Shaping a minibinder to a loop of a bacterial ASCH domain-containing protein

A phenylalanine, set in a proline-rich loop, marked the centre of the site on the target, a bacterial ASCH domain-containing protein. The binder was a helical minibinder of 63 residues. However believable they seem, the structures and binding effects described here were all computed, and none was measured.

Target sequence: MPRSALSIVKPAVDDIVAGRKQVEIRSWAPPFLPLLDLVLVQNTIFLRQDGQEDPDGIALAWVDVVGVHDWTPDEARAQGKQWCAGYVCWELTNVRAIDPPFPCVARRGIYALTDYSVKVS

Starting binder sequence: MKKELIDEFKILQPAYEDKSDEEIADGVRISVKANGYAKEYPGKTLEELADDNMEEVLKKLKQ

Predicted starting complex, target first:
């Protein structure tokens, strides 16, 4: 059964699992909503080109993305970040750590994991 | 949205089996709007954009 995945450069998924980060800020919105049982793959480099991969990805968590809203200047200020037009916040909920984490190849965008026998915790 | 696309999506994504067809279609339309595709592709209707978006989602899920 394929699962959808999103790659995020470290340490963002660690922060999400710890509860330090509640939204993911992107210049593009999810391809559909809600995104249920989305796998978060933490990887080591920014993937800048289609087809570029990072072989050092680790699937660390499952999340649900239940909504999206425009990233506002007030939100950016509260987060200590410089606001840019055209960004959206992905609203994350139901964060579940994968135990044990498993290695996978990180890819751009939303992609399918066709992978191991994974135990769901 | 074309029914066949929704049916195929639910087959590939059992987590959504309790969602109505309209809930699935609305989720894709929200995504199309949030991504600004109507402005980027002014010659296409929302339904055309939603169908195109779902076709790409299904293609990625089948890899």
């Amino acid at each position: 059964m394929p699962r959808s995945a999103l790659s995020i450069v470290k340490p963002a998924v660690d922060d999400i699992v710890a509860g330090r980060k509640q939204v993911e800020i992107r210049s593009w919105a999810p391809p559909f909503l809600p995104l249920l049982d989305l796998v978060l793959v933490q990887n080591t480099i920014f993937l800048r080109q289609d087809g570029q991969e990072d072989p050092d990805g680790i699937a660390l968590a499952w999340v649900d993305v239940v909504g999206v809203h425009d990233w506002t200047p007030d939100e950016a200020r509260a987060q200590g970040k410089q606001w840019c037009a055209g960004y959206v916040c992905w609203e994350l909920t139901n964060v579940r750590a994968i135990d044990p984490p498993f290695p996978c190849v990180a890819r751009r965008g939303i992609y399918a994991l066709t992978d191991y026998s994974v135990k769901v915790s | 949205m074309k029914k066949e696309l929704i049916d195929e999506f639910k087959i590939l994504q059992p987590a959504y089996e309790d969602k109505s067809d309209e809930e699935i279609a609305d989720g894709v339309r929200i995504s199309v709007k949030a991504n600004g595709y109507a402005k980027e592709y002014p010659g296409k209707t929302l339904e055309e954009l939603a169908d195109d978006n779902m076709e790409e989602v299904l293609k990625k899920l089948k890899q």

In the starting model, binder Phe9, Tyr16 and Val57 gathered around that phenylalanine, target Phe32. Binder Tyr16, Gly27, Ser31, Asn35 and Asn53 made hydrogen bonds to the target backbone between Ala29 and Leu36. Each trial introduced replacements into the working design, meaning the best binder up to that point.

Trial 1 combined Val57Glu and Lys60Arg in the third helix, and the modelled interaction was essentially unchanged. Glutamate lay against target Pro31 and Phe32 as valine had, perhaps using the nonpolar stem of its side chain, and arginine, like lysine, only grazed target Ile110 and Ala112. Neither replacement was kept.

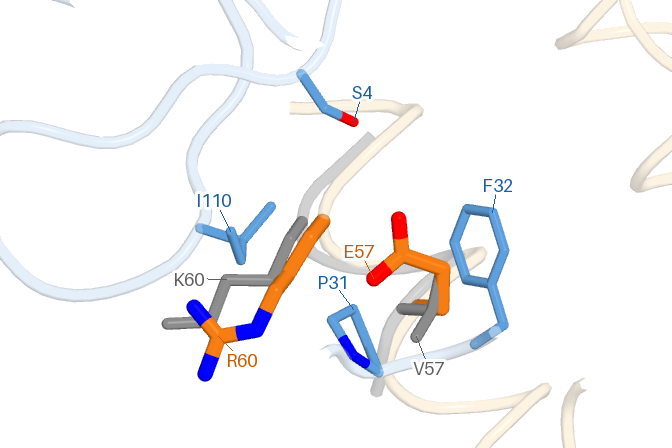
Val57Glu and Lys60Arg near target Ser4, Pro31, Phe32 and Ile110, with old side chains in gray, new ones in orange and target residues in blue. The close-ups each come from a single predicted structure, whose polar contacts are dashed; the text goes by what most predictions agree on, which may be fewer bonds.

Tyr16Met and Lys60Tyr, paired in trial 2, weakened the modelled interaction. From the loop after the binder's first helix, Tyr16 had rested against target Phe32, Pro34 and Leu36 and hydrogen-bonded to the backbone of the latter two. The variant could not be placed reliably and was dropped. Tyr16 had far more to lose than Lys60, although this pair could not separate their effects.

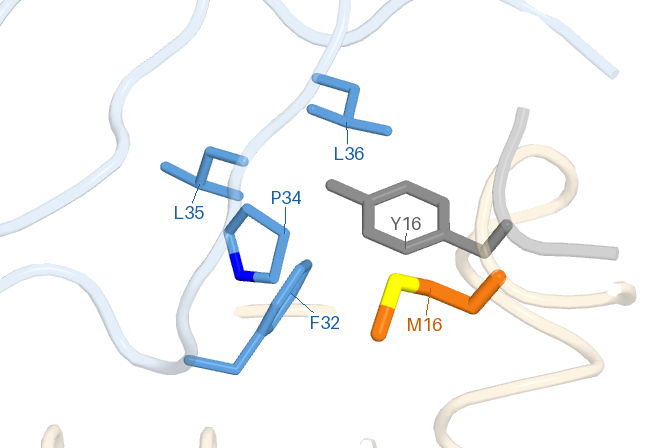
Tyr16Met beside target Phe32, Pro34, Leu35 and Leu36.

In trial 3, Leu12Arg and Lys60Leu gave a weaker predicted interaction and were set aside. Binder Leu12, in the first helix, had only brushed target Pro2, and Lys60 was similarly peripheral. Such faint contacts did not explain the result, and the variant's position on the target was uncertain.

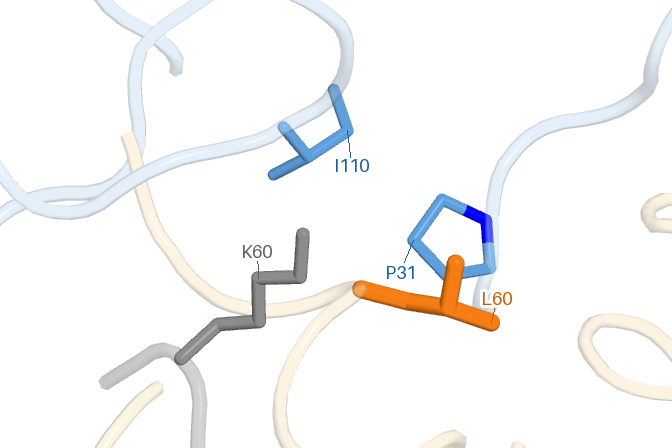
Lys60Leu near target Pro31 and Ile110, with the variant overlaid on the working design's pose.

Trial 4 introduced Phe9Asp and Leu61Pro, and the modelled interaction weakened. Binder Phe9 had met target Phe32, one aromatic side chain against another, whereas Leu61 had scarcely reached target Ser4 and Ala112. No dependable arrangement emerged for the variant, which was discarded. A charged aspartate suits a nonpolar ring poorly, and proline could have disturbed the end of the third helix, so either might have been responsible.

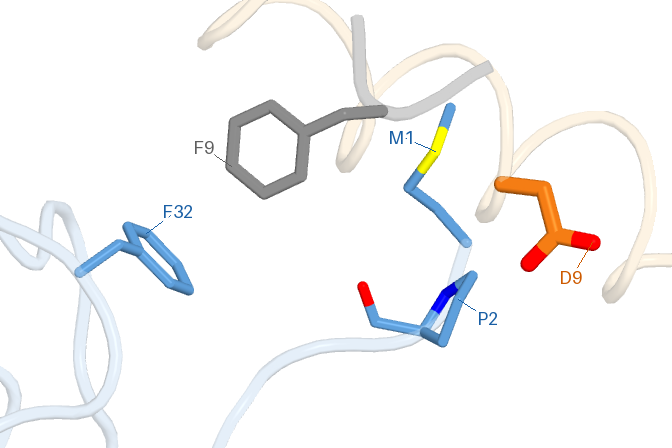
Phe9Asp near target Met1, Pro2 and Phe32, superimposed on the working design's pose.

With Ala34Phe and Asp52Glu, trial 5 produced a weaker computed interaction, and neither was retained. Binder Ala34, in the second helix, had lightly touched target Ala29 and Val68, while Asp52, in the third, had no regular partner on the target. The new side chains could not be located with confidence, leaving the cause unresolved.

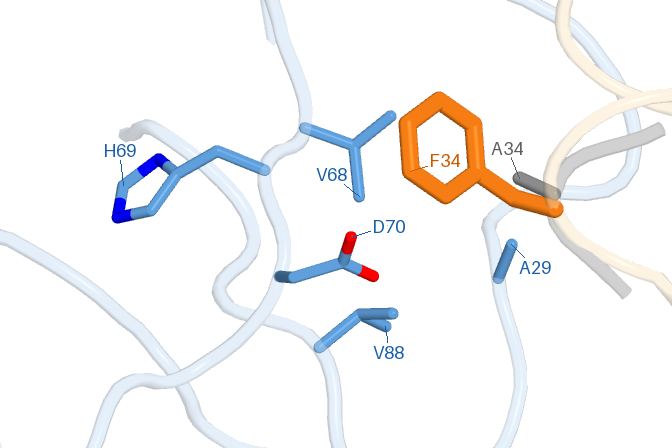
Ala34Phe beside target Ala29, Val68, His69, Asp70 and Val88.

Ser31Val, alone in trial 6, made the modelled interaction weaker. This serine of the second helix had sat against target Pro31 and hydrogen-bonded to the backbone of Pro30 and Pro31. Valine lacks a hydroxyl and adds a branch, so lost bonding or crowding probably explained why the variant found no settled position. Serine stayed.

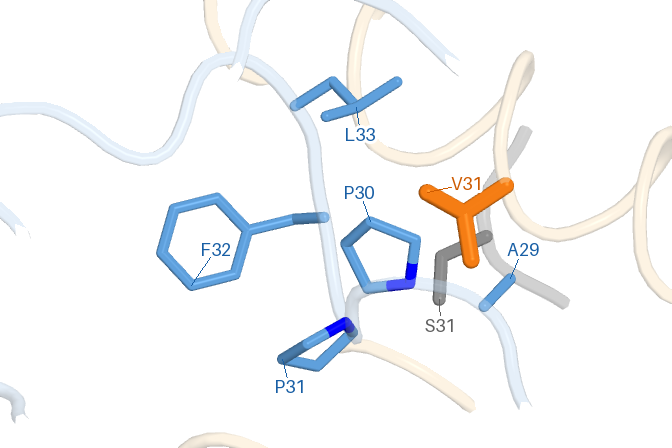
Ser31Val beside target Ala29, Pro30, Pro31, Phe32 and Leu33.

Trial 7 tested Tyr16Ile, which weakened the predicted interaction and was rejected. The variant's placement was unreliable, but the chemistry suggested a reason. Short, branched isoleucine offered neither tyrosine's flat ring for target Pro34 and Leu36 nor a hydroxyl for their backbone.

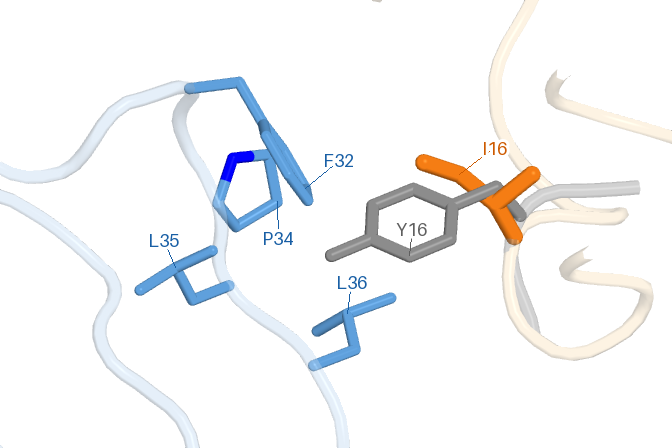
Tyr16Ile overlaid on the working design's pose, with target Phe32, Pro34, Leu35 and Leu36.

Tyr16Met returned by itself in trial 8, and the modelled interaction again became weaker, with no well-defined complex. This replacement was therefore unfavorable even without its partner from trial 2. Methionine is longer and more flexible than isoleucine, yet neither could stand in for tyrosine, suggesting that hydrophobicity alone was insufficient here. The working design kept Tyr16.

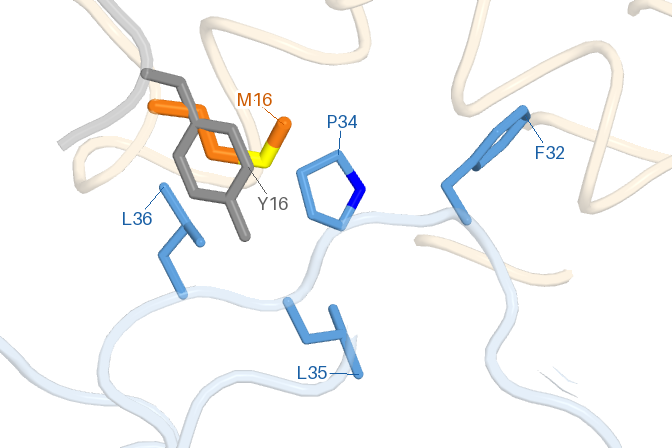
Tyr16Met with target Phe32, Pro34, Leu35 and Leu36.

In trial 9, Lys19Glu reversed a charge in the same binder loop and weakened the computed interaction. Lysine had made only glancing contact with target Leu36, and the variant could not be positioned securely, so the contacts offered little explanation. A negative charge or a shorter side chain may have suited this spot poorly. The replacement was dropped.

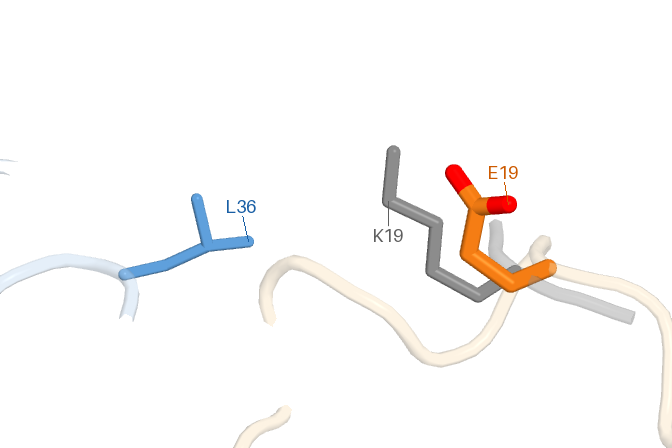
Lys19Glu near target Leu36, superimposed on the working design's pose.

Trial 10 combined Lys19Arg and Val28Leu, and the modelled interaction grew stronger. Where lysine had skimmed target Leu36, arginine lay against Pro34. In the second helix, leucine made firm contact with target Phe32, which valine had hardly reached. Each preserved the old residue's character while extending its reach, plausibly closing a gap, though their contributions could not be separated. Both entered the working design.

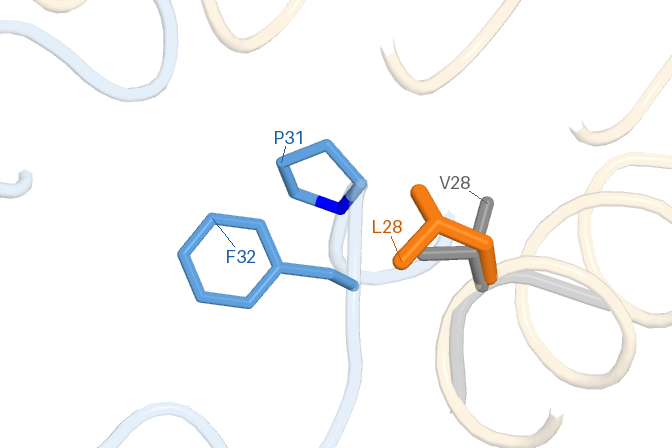
Val28Leu beside target Pro31 and Phe32.

Asn35Ile and Lys60Trp, in trial 11, left the predicted interaction far weaker and were discarded. Binder Asn35 had both touched target Ala29 and hydrogen-bonded to its backbone, a bond that an isoleucine side chain cannot make. Tryptophan meanwhile added bulk at the rim, near target Ile110 and Ala112. With no trustworthy model of the complex, either replacement remained a possible cause.

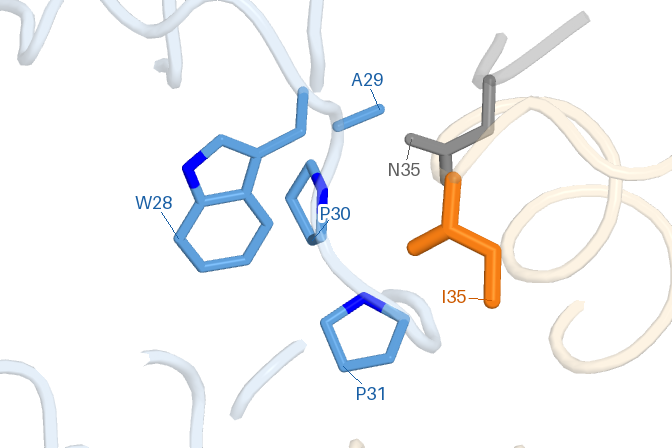
Asn35Ile overlaid on the working design's pose, near target Trp28, Ala29, Pro30 and Pro31.

Trial 12 paired Leu12Arg with Arg19Glu, and the modelled interaction weakened. Binder Leu12 had only grazed target Met1, but Arg19 had leaned on target Pro34. The variant had no clear placement and was not kept. The result agreed with trial 9 in disfavoring glutamate at position 19, although Leu12Arg could also have contributed.

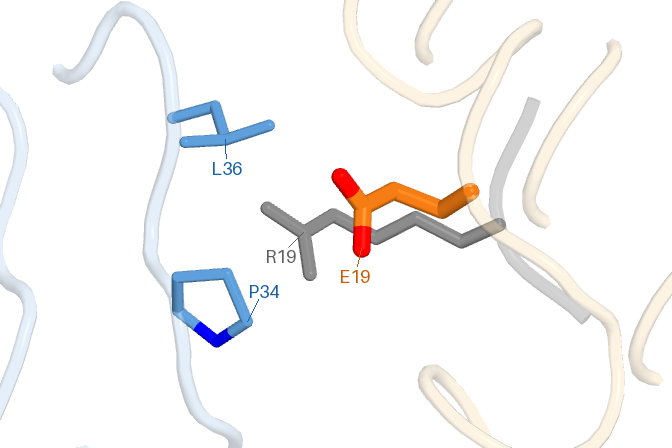
Arg19Glu near target Pro34 and Leu36.

Ala15Gly, in trial 13, strengthened the computed interaction and was carried forward. Removing the methyl group from this loop residue reduced its contact with target Leu36 to a light touch. Elsewhere, binder Ile30 came against target Leu33, Gly27 lost its backbone hydrogen bond to that leucine, and Ser31 no longer pressed against target Pro31. Glycine's flexibility may have let the binder settle differently, but these contacts did not by themselves explain the gain.

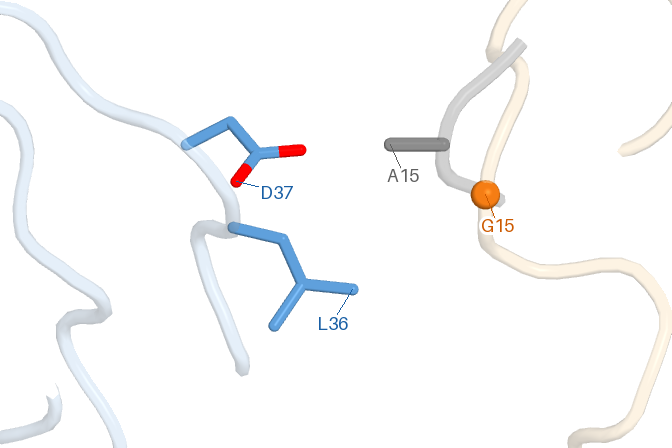
Ala15Gly beside target Leu36 and Asp37.

In trial 14, Val57Phe made the modelled interaction weaker. The ring preserved valine's contacts with target Pro31 and Phe32 and also reached Ile110, while the Gly27 hydrogen bond and Ser31 packing lost in trial 13 returned. Added contacts thus did not guarantee a better prediction. Perhaps the bulky ring undid the earlier resettling. Valine was retained.

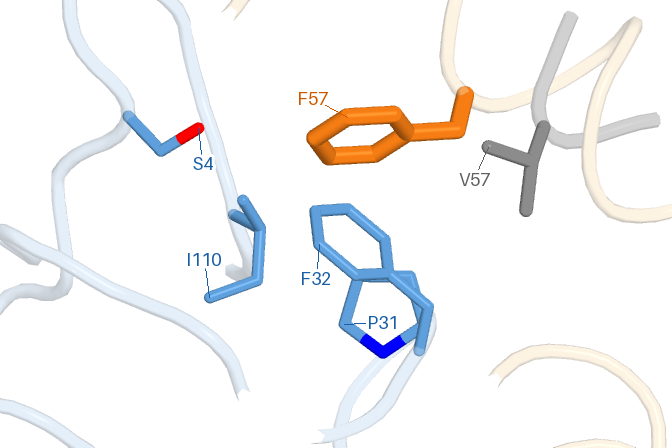
Val57Phe among target Ser4, Pro31, Phe32 and Ile110.

Trial 15 brought together Tyr16Trp and Arg19Val, and the predicted interaction became much weaker. Both original binder residues had rested on target Pro34, and the variant could not be reliably positioned. Tryptophan is larger than tyrosine and carries its hydrogen-bond donor elsewhere, while valine lacks arginine's reach, so either or both may have spoiled that fit. The pair was rejected.

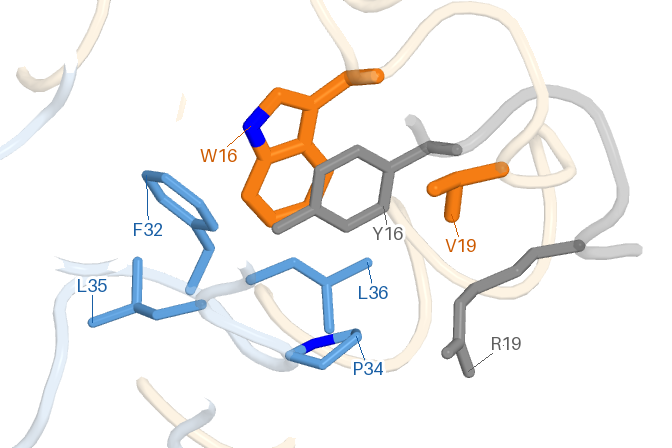
Tyr16Trp and Arg19Val beside target Phe32, Pro34, Leu35 and Leu36.

With Ile30Leu in trial 16, the modelled interaction stayed about level. From the second helix, leucine maintained the contact with target Leu33 and added one with Val68. The position apparently accepted either of these equally sized nonpolar side chains, and the working design kept isoleucine.

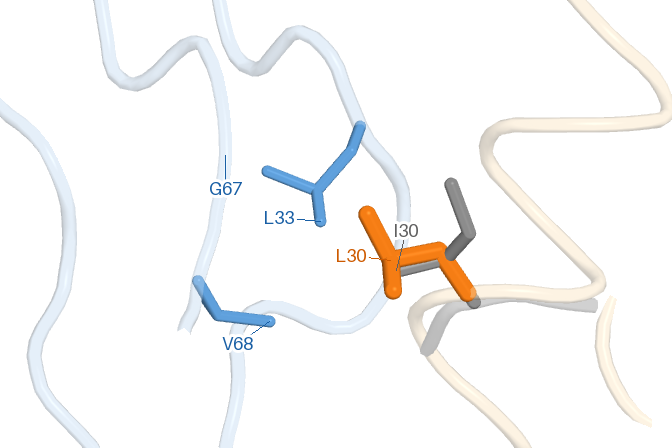
Ile30Leu near target Leu33, Gly67 and Val68.

Trial 17 tested Ala34Tyr, which made the modelled interaction stronger and was adopted. Alanine had just skirted target Ala29, Val68 and Val88, whereas tyrosine lay across the strand residues Val68, His69 and Val88. This broader footing seemingly outweighed the accompanying loss of contact between binder Tyr16 and target Phe32. Phenylalanine at this position had fared differently in trial 5, but it came with Asp52Glu and in an earlier design, so the difference could not be assigned to the hydroxyl.

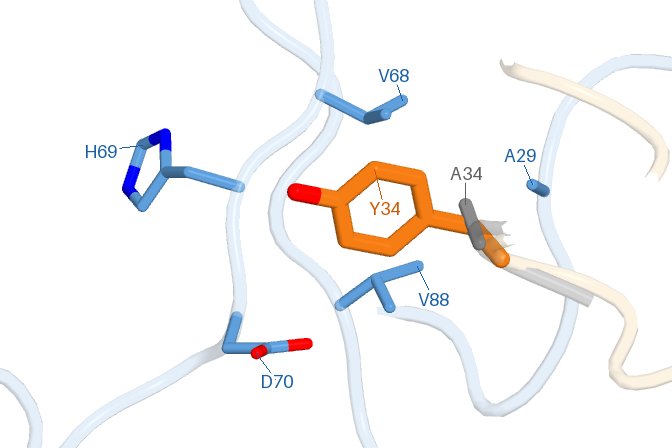
Ala34Tyr beside target Ala29, Val68, His69, Asp70 and Val88.

Asp18Asn and Asn53Gln, in trial 18, strengthened the predicted interaction, and both were kept. In the third helix, glutamine hydrogen-bonded to the backbone of target Pro31 just as asparagine had, while binder loop position 18 had no lasting target contact before or after. The contacts therefore left the gain unexplained. The longer amide might have bonded more comfortably, or removing a negative charge might have helped.

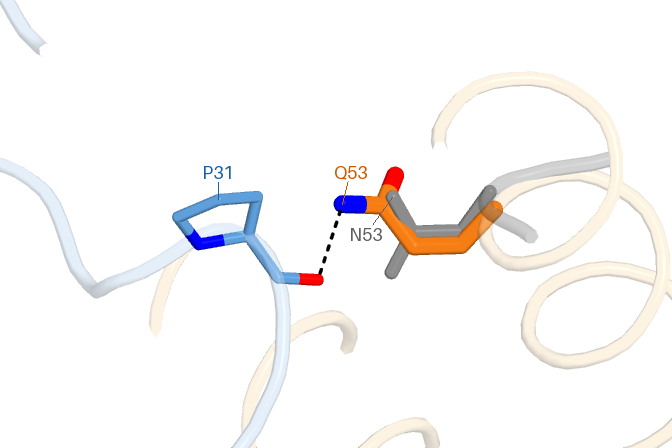
Asn53Gln beside target Pro31.

Trial 19 combined Met54Leu and Val57Phe, and the modelled interaction weakened sharply. Binder Met54 had no consistent contact with the target, whereas Val57 had sat against target Pro31 and Phe32. The variant lacked a dependable placement and was dropped. Phenylalanine had already been unfavorable in trial 14, and the larger loss here could have reflected Met54Leu or the replacements adopted since.

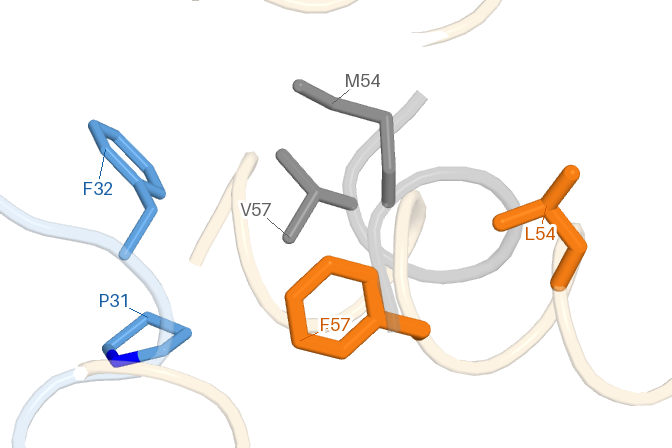
Val57Phe and Met54Leu superimposed on the working design's pose, with target Pro31 and Phe32.

The best design overall was the one from trial 18, carrying Ala15Gly, Asp18Asn, Lys19Arg, Val28Leu, Ala34Tyr and Asn53Gln. Its modelled interaction was far stronger than that of the starting binder, and its interface was predicted with confidence.

Final binder sequence: MKKELIDEFKILQPGYENRSDEEIADGLRISVKYNGYAKEYPGKTLEELADDQMEEVLKKLKQ

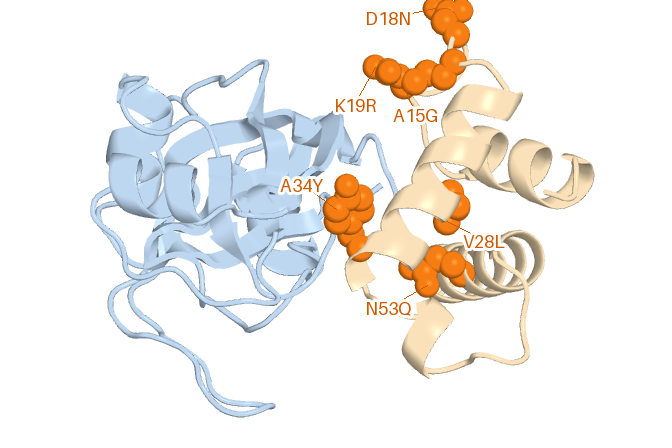
The whole final complex, with the target in pale blue, the binder in pale orange and side chains that differ from the start as orange spheres.

For this target, the predictions favored a binder that covered the loop's nonpolar side chains while hydrogen-bonding to its backbone. Binder Phe9, Leu28 and a compact Val57 surrounded target Phe32, and either isoleucine or leucine at binder position 30 covered target Leu33. The hydrogen bonds came from residues bearing hydroxyls or amides: binder Tyr16, Ser31, Asn35 and Gln53. Around this core, the favored design had glycine at position 15, a long arginine at 19 against target Pro34, and tyrosine at 34 reaching the target's strands.

The predictions disfavored isoleucine or methionine at binder position 16, valine at 31, glutamate at 19 and phenylalanine at 57. Replacing Phe9 or Asn35, or putting a large hydrophobic residue at 60, also accompanied weaker modelled interactions, though only in paired trials. On the whole, the models favored keeping the side chains that bonded to the target backbone and extending selected short ones toward nonpolar surface just beyond their reach.